# Sequence changes in a minibinder against a Thalassotalea phosphate-binding protein

The target is the phosphate ABC transporter substrate-binding protein from Thalassotalea.

Target sequence: MRNVKGLLILVLWLFAPLSWGQEDMVVVMSKGTPIQTLSKSEVIDIFMGKYTAFPNGELAIAVELSGEPEIRQLFYKKLINRSLASVNAYWARLKFSGRKRSVVDQDSVGEVIAYLEKNPLAIGYIPISSLNDSLKVVYRLNE

Starting binder sequence: ETAWLRLFNLSDSGEFTMEAAIELFKDFLKERPKASREEQIEFYRDLRTFLKYNAANGLIPPFDEEEFDEEILSLIQ

Here is the predicted structure of the unmutated complex.
């Protein structure tokens, strides 16, 4: 029964890539933040707006993972279902007209975490595997 | 769908006319009734920027910028 064994091996190979790429993303702040949870629409407004406050009225400091394009691409795909290229083009049109983006750029997940720990109104996104005890999850990207 | 996401989706299309931008600003006010005056001004400036860009690139006809500005400024809270 050579065909049954070959089918089982083929099925295992078909599932392997899905398991490898399915890490959940979380939107995080310092545990010292007064913010508890945010809706998806509130997260969108913070990351797509130039000058956006939290529901409590305090100005959000959006942190962008500029140095981790694969993580950044996954974030925007899950948040607004758009490619990183389209997000970059959107901001480029504003920048060309002199309207600079109001975000803090970080090169790595570790730098995002460090920035959030020092800045209670900063908000960023990381893989869930990168959480530590200093951070609070304010929104989960489980799609 | 938030006003910011709608702006993102419409900002480079022929559907993003002066009338559409004014309606989007009204939607922003409805969705963010506690938005500060500064937040309102920043959204207005972004709408204006994309309208000018689209008109300059032929996606929409030229629009009356003064009329646009007067319409929006009359809505700012």
């Amino acid at each position: 029964m050579r065909n049954v064994k070959g089918l089982l091996i083929l099925v295992l190979w078909l599932f392997a890539p899905l398991s490898w790429g399915q890490e959940d993303m979380v939107v995080v702040m310092s545990k010292g933040t007064p913010i508890q949870t945010l809706s998806k629409s509130e997260v969108i407004d913070i990351f797509m707006g130039k000058y956006t406050a939290f529901p409590n009225g305090e100005l959000a400091i959006a942190v962008e993972l500029s140095g981790e394009p694969e993580i950044r691409q996954l974030f925007y795909k899950k948040l607004i279902n758009r490619s990183l290229a389209s997000v970059n083009a959107y901001w480029a049109r504003l920048k060309f007209s002199g309207r600079k983006r109001s975000v803090v750029d970080q090169d790595s997940v570790g730098e995002v975490i460090a920035y959030l720990e020092k800045n209670p109104l900063a908000i960023g996104y990381i893989p869930i595997s990168s959480l530590n005890d200093s951070l609070k999850v304010v929104y989960r990207l489980n799609e | 769908e938030t006003a910011w996401l709608r702006l993102f989706n419409l900002s480079d299309s022929g559907e993003f006319t002066m009338e559409a931008a004014i309606e989007l600003f009204k939607d922003f006010l409805k969705e963010r009734p506690k938005a500060s005056r500064e937040e309102q001004i920043e959204f207005y400036r972004d709408l204006r920027t994309f309208l000018k860009y689209n008109a300059a690139n032929g996606l929409i006809p030229p629009f009356d910028e003064e009329e646009f500005d007067e319409e929006i400024l009359s809505l700012i809270q």

All structures and effects on binding described here are computed, not measured.

## 1. L5→K + E42→A

Predicted binding is far weaker than for the starting design, and no reliable complex emerges. Lysine in binder helix 1 puts a charge where L5 lies against the nonpolar target residues I44 and I80. Alanine in helix 3 removes a salt bridge to target R99 and packing on target Y51. Either could be costly.

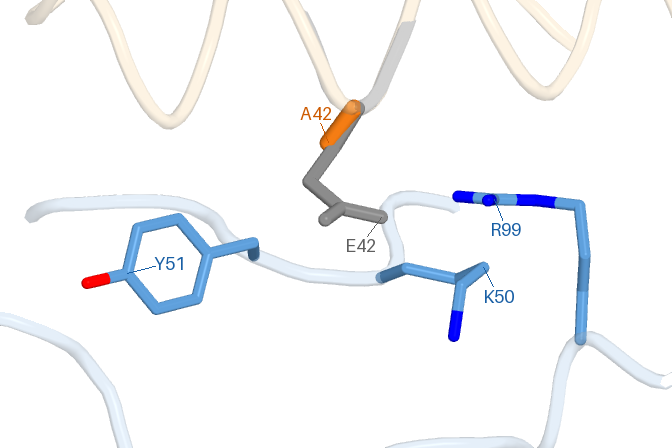
E42→A overlaid on the earlier pose near target K50, Y51 and R99, with the old side chain gray, the new one orange and target residues blue. Each close-up shows one of several predicted models, with close polar atoms joined by dashes; some don't hold up in repeat predictions, and the text doesn't count them.

## 2. E38→M + F50→H

This mutant is disfavored by the calculation, and its placement is uncertain. Both positions are in helix 3, where E38 rests on target Y51 and F50 on target Y90, R93 and L94. Histidine may be too polar for the latter patch.

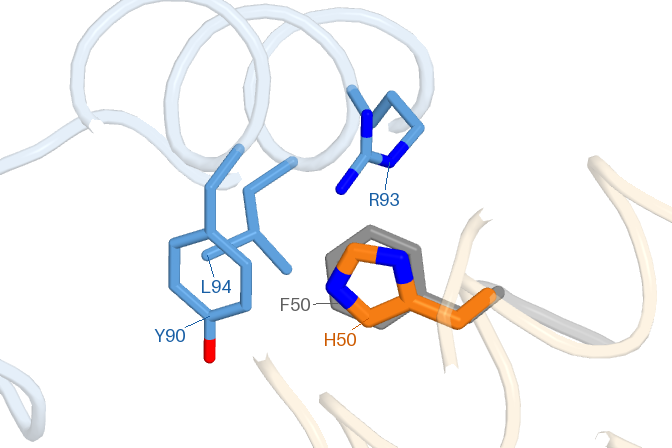
F50→H with target Y90, R93 and L94.

## 3. R32→N + F50→M

Computed binding goes down sharply, leaving no dependable pose. Binder loop residue R32 only grazes target D45, T52 and A53. Methionine keeps position 50 nonpolar, so greasiness alone may not suffice there, although the loop change could also be responsible.

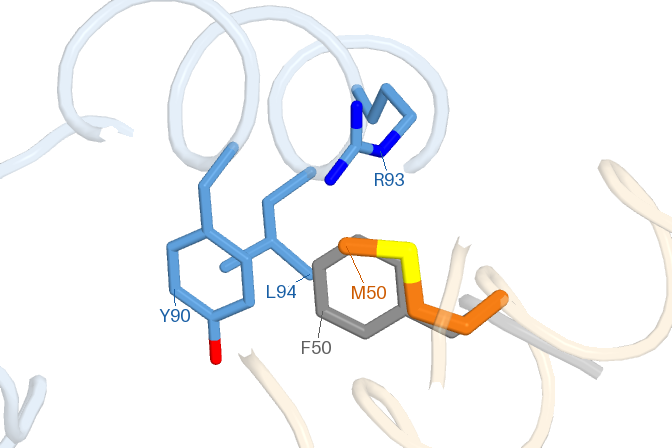
F50→M with target Y90, R93 and L94.

## 4. W4→R + R45→Q

The pair is predicted to improve binding greatly and becomes the best design so far. In helix 1, R4 keeps the tryptophan's packing on target D45, M48 and G49 and adds a hydrogen bond to target Y90. In helix 3, Q45 hydrogen-bonds to target R99, replacing a close approach of like charges. Binder T2 loses its hold on target D45. Either change could account for the gain.

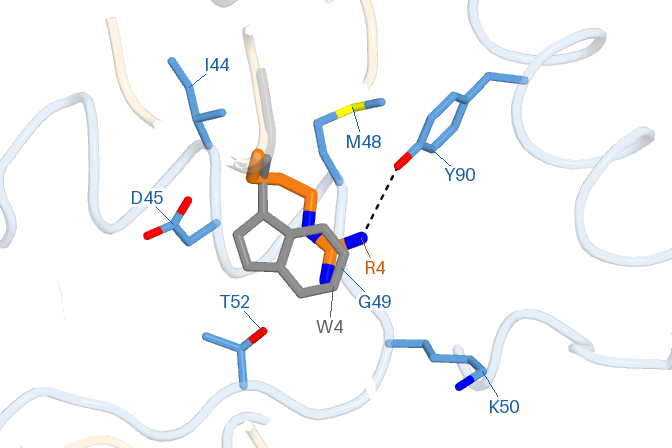
W4→R with target D45, M48, G49, Y90 and their neighbors.

## 5. F8→R + F50→Y

Predicted binding is much weaker, with no credible docking. F8, in helix 1, nestles among target M48, I80, R82, S86, V87 and Y90. Arginine there would probably bury a charge close to another arginine, while tyrosine adds a hydroxyl to the contact at binder position 50.

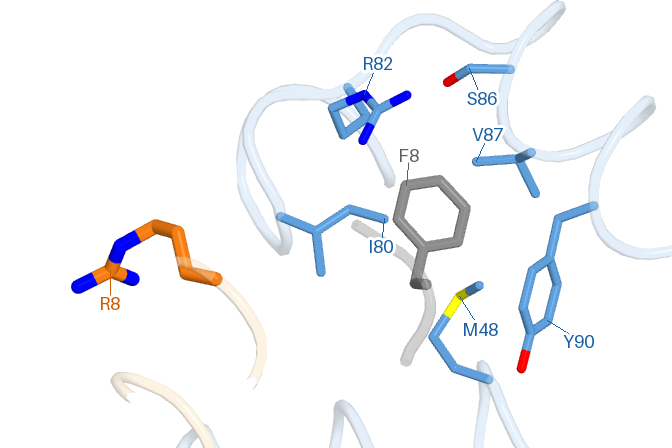
F8→R overlaid on the earlier pose, with target M48, I80, R82, S86, V87 and Y90.

## 6. E38→P + E42→R

The calculation strongly disfavors this mutant and cannot place it reliably. Both glutamates lie against target Y51. Proline may distort helix 3, and R42 would turn the salt bridge with target R99 into a repulsion.

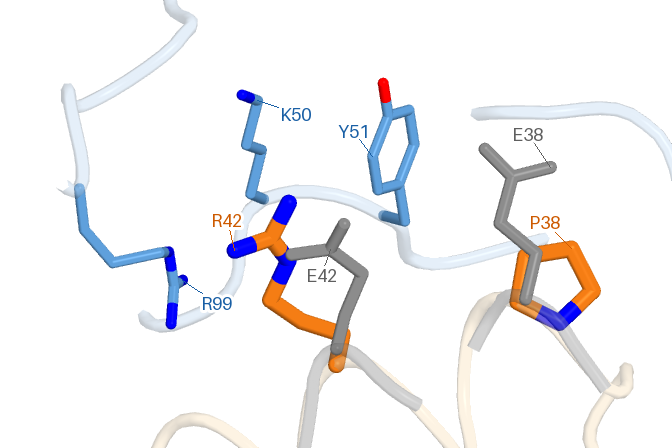
E38→P + E42→R with target K50, Y51 and R99.

## 7. R4→N + F8→K

Computed binding falls steeply, and the pose is unresolved. Asparagine is probably too short to reproduce the reach of R4 across target D45, M48 and G49 to Y90. Lysine, like arginine before it, offers a charge to the largely nonpolar site of binder F8.

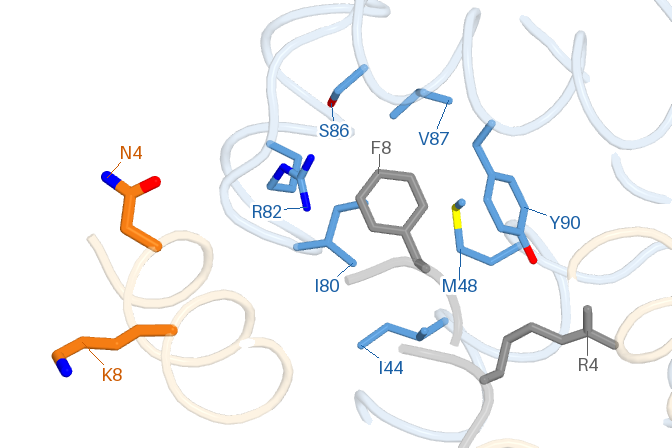
R4→N + F8→K overlaid on the earlier pose, with target residues including M48, I80, V87 and Y90.

## 8. E38→N + Q45→P

These changes are predicted to impair binding. N38 loses touch with target Y51, and P45 still meets target R99 but without the hydrogen bond. Binder E39 also leaves target Y51, and binder R4 loses its bond to target Y90. Proline within helix 3 may be disturbing the wider fit.

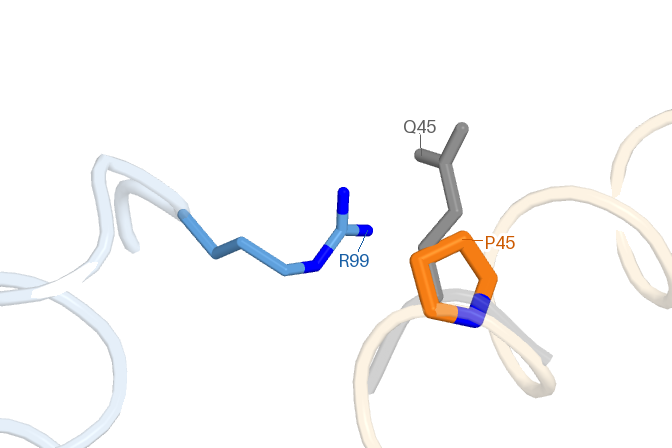
Q45→P with target R99.

## 9. L7→V + F50→W

Predicted binding is far weaker, and no convincing complex forms. L7 has no stable contact with the target, but valine suits helix 1 less well. Tryptophan may be too bulky for the space beside target Y90, R93 and L94.

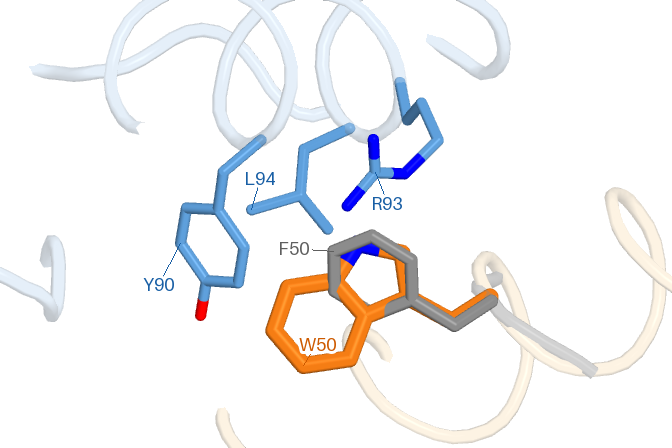
F50→W overlaid on the earlier pose, with target Y90, R93 and L94.

## 10. L24→I + F50→I

Computed binding goes up, making this the best design so far. Position 24, in helix 2, stays off the interface. I50 keeps contact with target R93 and L94 but leaves Y90, which now meets binder L7 and S11 and loses its hydrogen bond to binder R4. A compact, branched side chain may let helix 1 settle differently, though an indirect effect of I24 is possible.

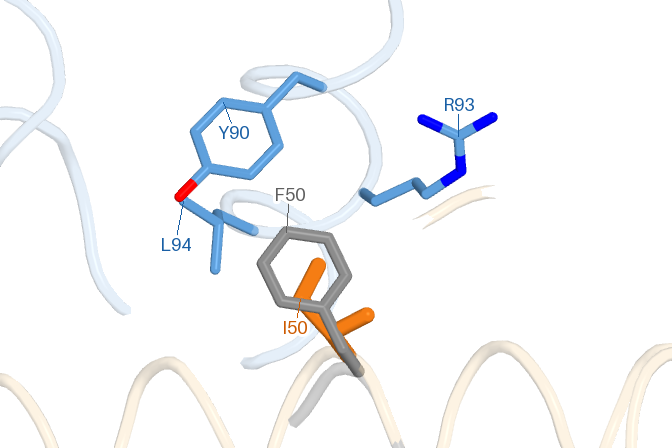
F50→I with target Y90, R93 and L94.

## 11. A3→F + L5→M

This mutant is heavily disfavored by the calculation and has no trustworthy pose. In helix 1, A3 makes no lasting target contact, while L5 lies against target I44 and I80. Both replacements are nonpolar, and the contacts do not explain the loss.

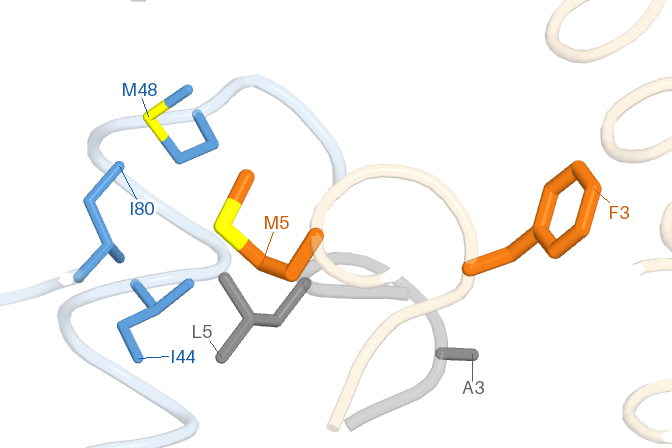
A3→F + L5→M with target I44, M48 and I80.

## 12. R4→W + N9→L

Computed binding drops sharply, with no settled placement. Restoring tryptophan removes a positive charge beside target D45, and leucine in helix 1 cannot keep the hydrogen bond from N9 to target R82. Either polar loss may matter.

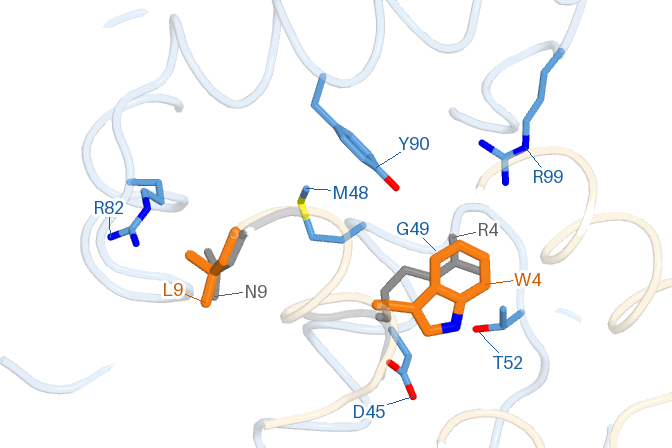
R4→W + N9→L with target residues including D45, M48, R82 and Y90.

## 13. L5→W + E39→A

The pair is predicted to impair binding severely. W5 still lies against target I44 and I80, but A39, in helix 3, gives up packing on target Y51 and A53 and a hydrogen bond to the A53 backbone. A new salt bridge from binder R32 to target D45 does not compensate. The lost glutamate is a plausible cause, as is the bulk of tryptophan.

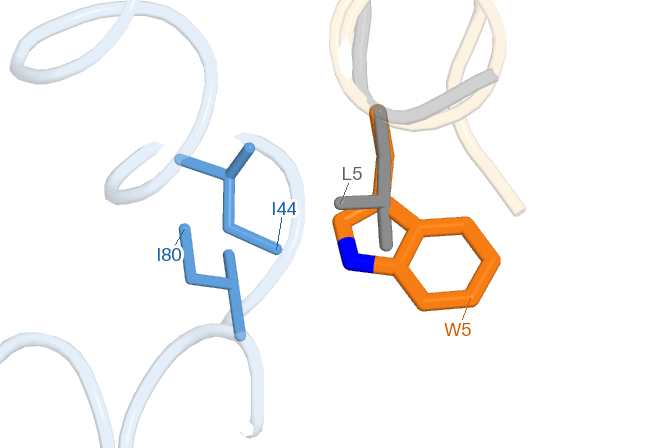
L5→W with target I44 and I80.

## 14. L5→M + L7→F

Predicted binding is essentially unchanged, and the mutant is not kept. M5 preserves contact with target I44 and I80, while F7 extends from target Y90 to L94. New interactions, including a salt bridge from binder R4 to target D45, may be offset by binder Q45 leaving target R99. Methionine at position 5 can thus be tolerated, despite mutant 11.

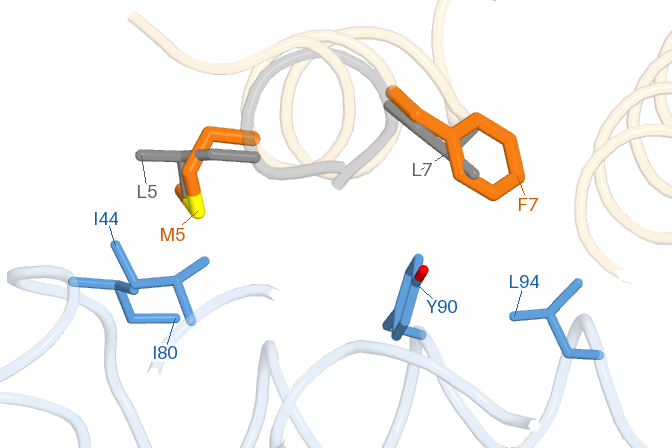
L5→M + L7→F with target I44, I80, Y90 and L94.

## 15. Q45→E + T49→S

Computed binding stays about level, so the best design so far stands. E45 forms a salt bridge with target R99, but binder D46 loses its own. Nearby in helix 3, S49 trades the threonine's contacts with target S97 for hydrogen bonds to the backbone of target R93, L94, F96 and S97. The interactions seem redistributed without net gain.

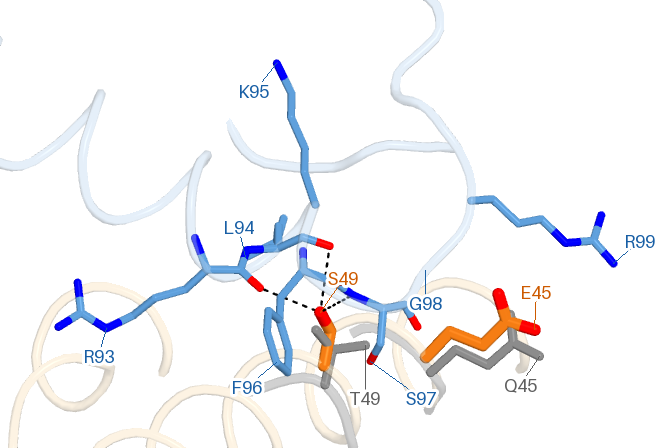
Q45→E + T49→S with target R93 through R99.

## 16. A3→F + L7→F

This mutant is favored by the calculation and becomes the best design so far. F3 reaches target D45, and F7 lies against target Y90. Binder R4 gains a salt bridge to target D45 and packing on I44, and binder S11 hydrogen-bonds to target R93. In exchange, binder L5 leaves target I44, S11 leaves target Y90, and Q45 loses its bond to target R99. Each phenylalanine appeared earlier alongside L5→M without benefit, so their effects seem to depend on context.

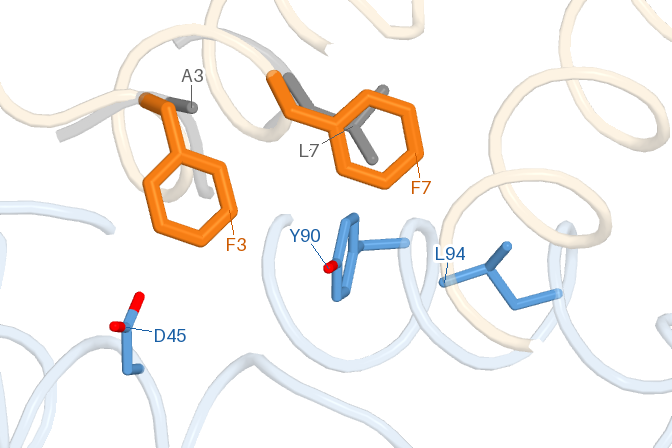
A3→F + L7→F with target D45, Y90 and L94.

## 17. R4→E + D12→S

Predicted binding is much weaker, and docking is unreliable. Binder loop residue D12 only brushes target R93, whereas R4 pairs with target D45. Charge reversal at position 4 is therefore the likelier cause, since it would set acid against acid.

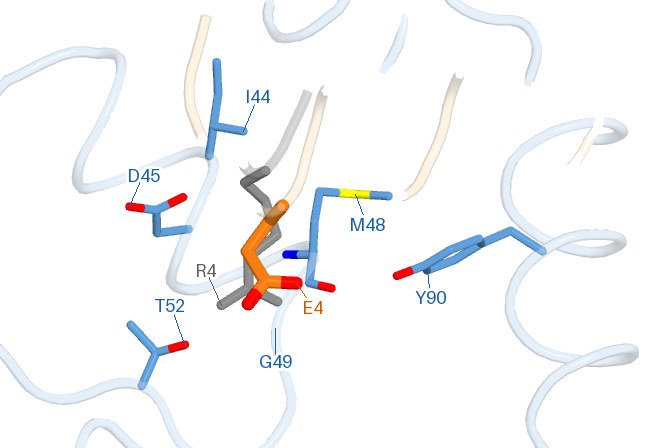
R4→E with target I44, D45, M48, G49, T52 and Y90.

## 18. E39→R + D46→A

The calculation disfavors these changes by a wide margin and finds no firm pose. Binder E39 lies along target Y51, T52 and A53 and bonds to the A53 backbone. Binder D46 forms a salt bridge with target K50 and a hydrogen bond with target S97. Removing both acids probably leaves helix 3 poorly matched to this basic surface.

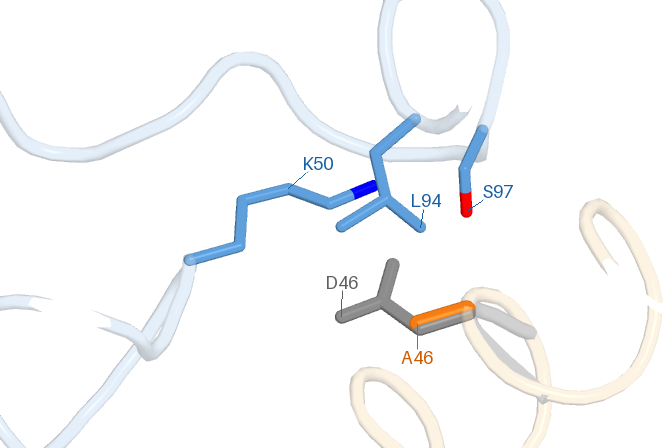
D46→A overlaid on the earlier pose, with target K50, L94 and S97.

## 19. N9→E + Q45→K

Computed binding hardly moves, and the mutant is not adopted. E9 replaces a hydrogen bond to target R82 with a salt bridge. K45 lies against target R99, on which binder E42 no longer packs. The effects may cancel, or charge at binder position 45 may matter little.

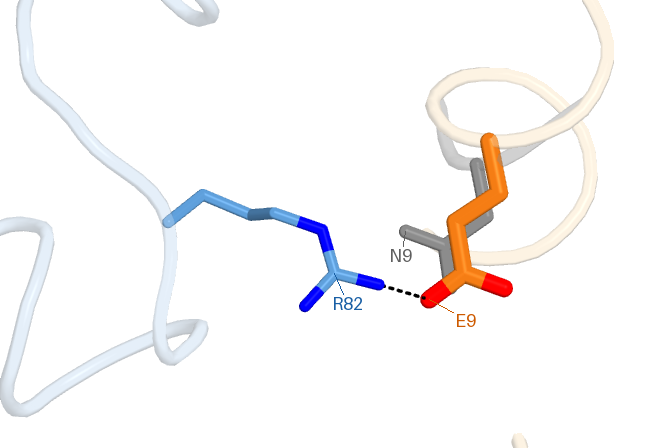
N9→E with target R82.

## Final design and target preferences

The best design overall is mutant 16, which carries A3→F + W4→R + L7→F + L24→I + R45→Q + F50→I. Its predicted binding is far stronger than that of the starting design, and its interface is modelled with confidence.

Final binder sequence: ETFRLRFFNLSDSGEFTMEAAIEIFKDFLKERPKASREEQIEFYQDLRTILKYNAANGLIPPFDEEEFDEEILSLIQ

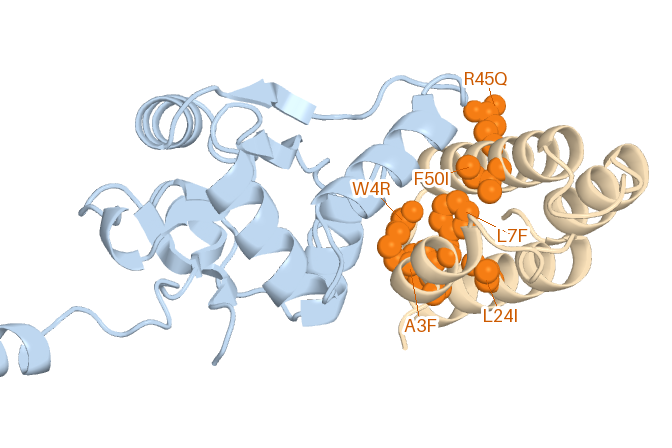
The final complex, with the target pale blue, the binder pale orange and side chains that differ from the start as orange spheres.

Because the changes came in pairs, preferences at single positions remain inferences. In binder helix 1, the predictions favor keeping F8 in the site around target M48, I80, V87 and Y90, with arginine at position 4 beside target D45. They also favor leucine at 5 against target I80, a polar partner at 9 for target R82, and phenylalanines together at 3 and 7, against target D45 and Y90.

In binder helix 3, they favor acidic side chains: E38 and E39 along target Y51 to A53, E42 against target R99, and D46 against target K50. Isoleucine at 50 suits target R93 and L94, whereas mutants with histidine, methionine, tyrosine or tryptophan there fare worse. Position 45 appears to accept varied polar residues.

The predictions argue against positive charges at binder positions 5 and 8, an acid at 4, proline in helix 3, and removing or reversing that helix's interface acids.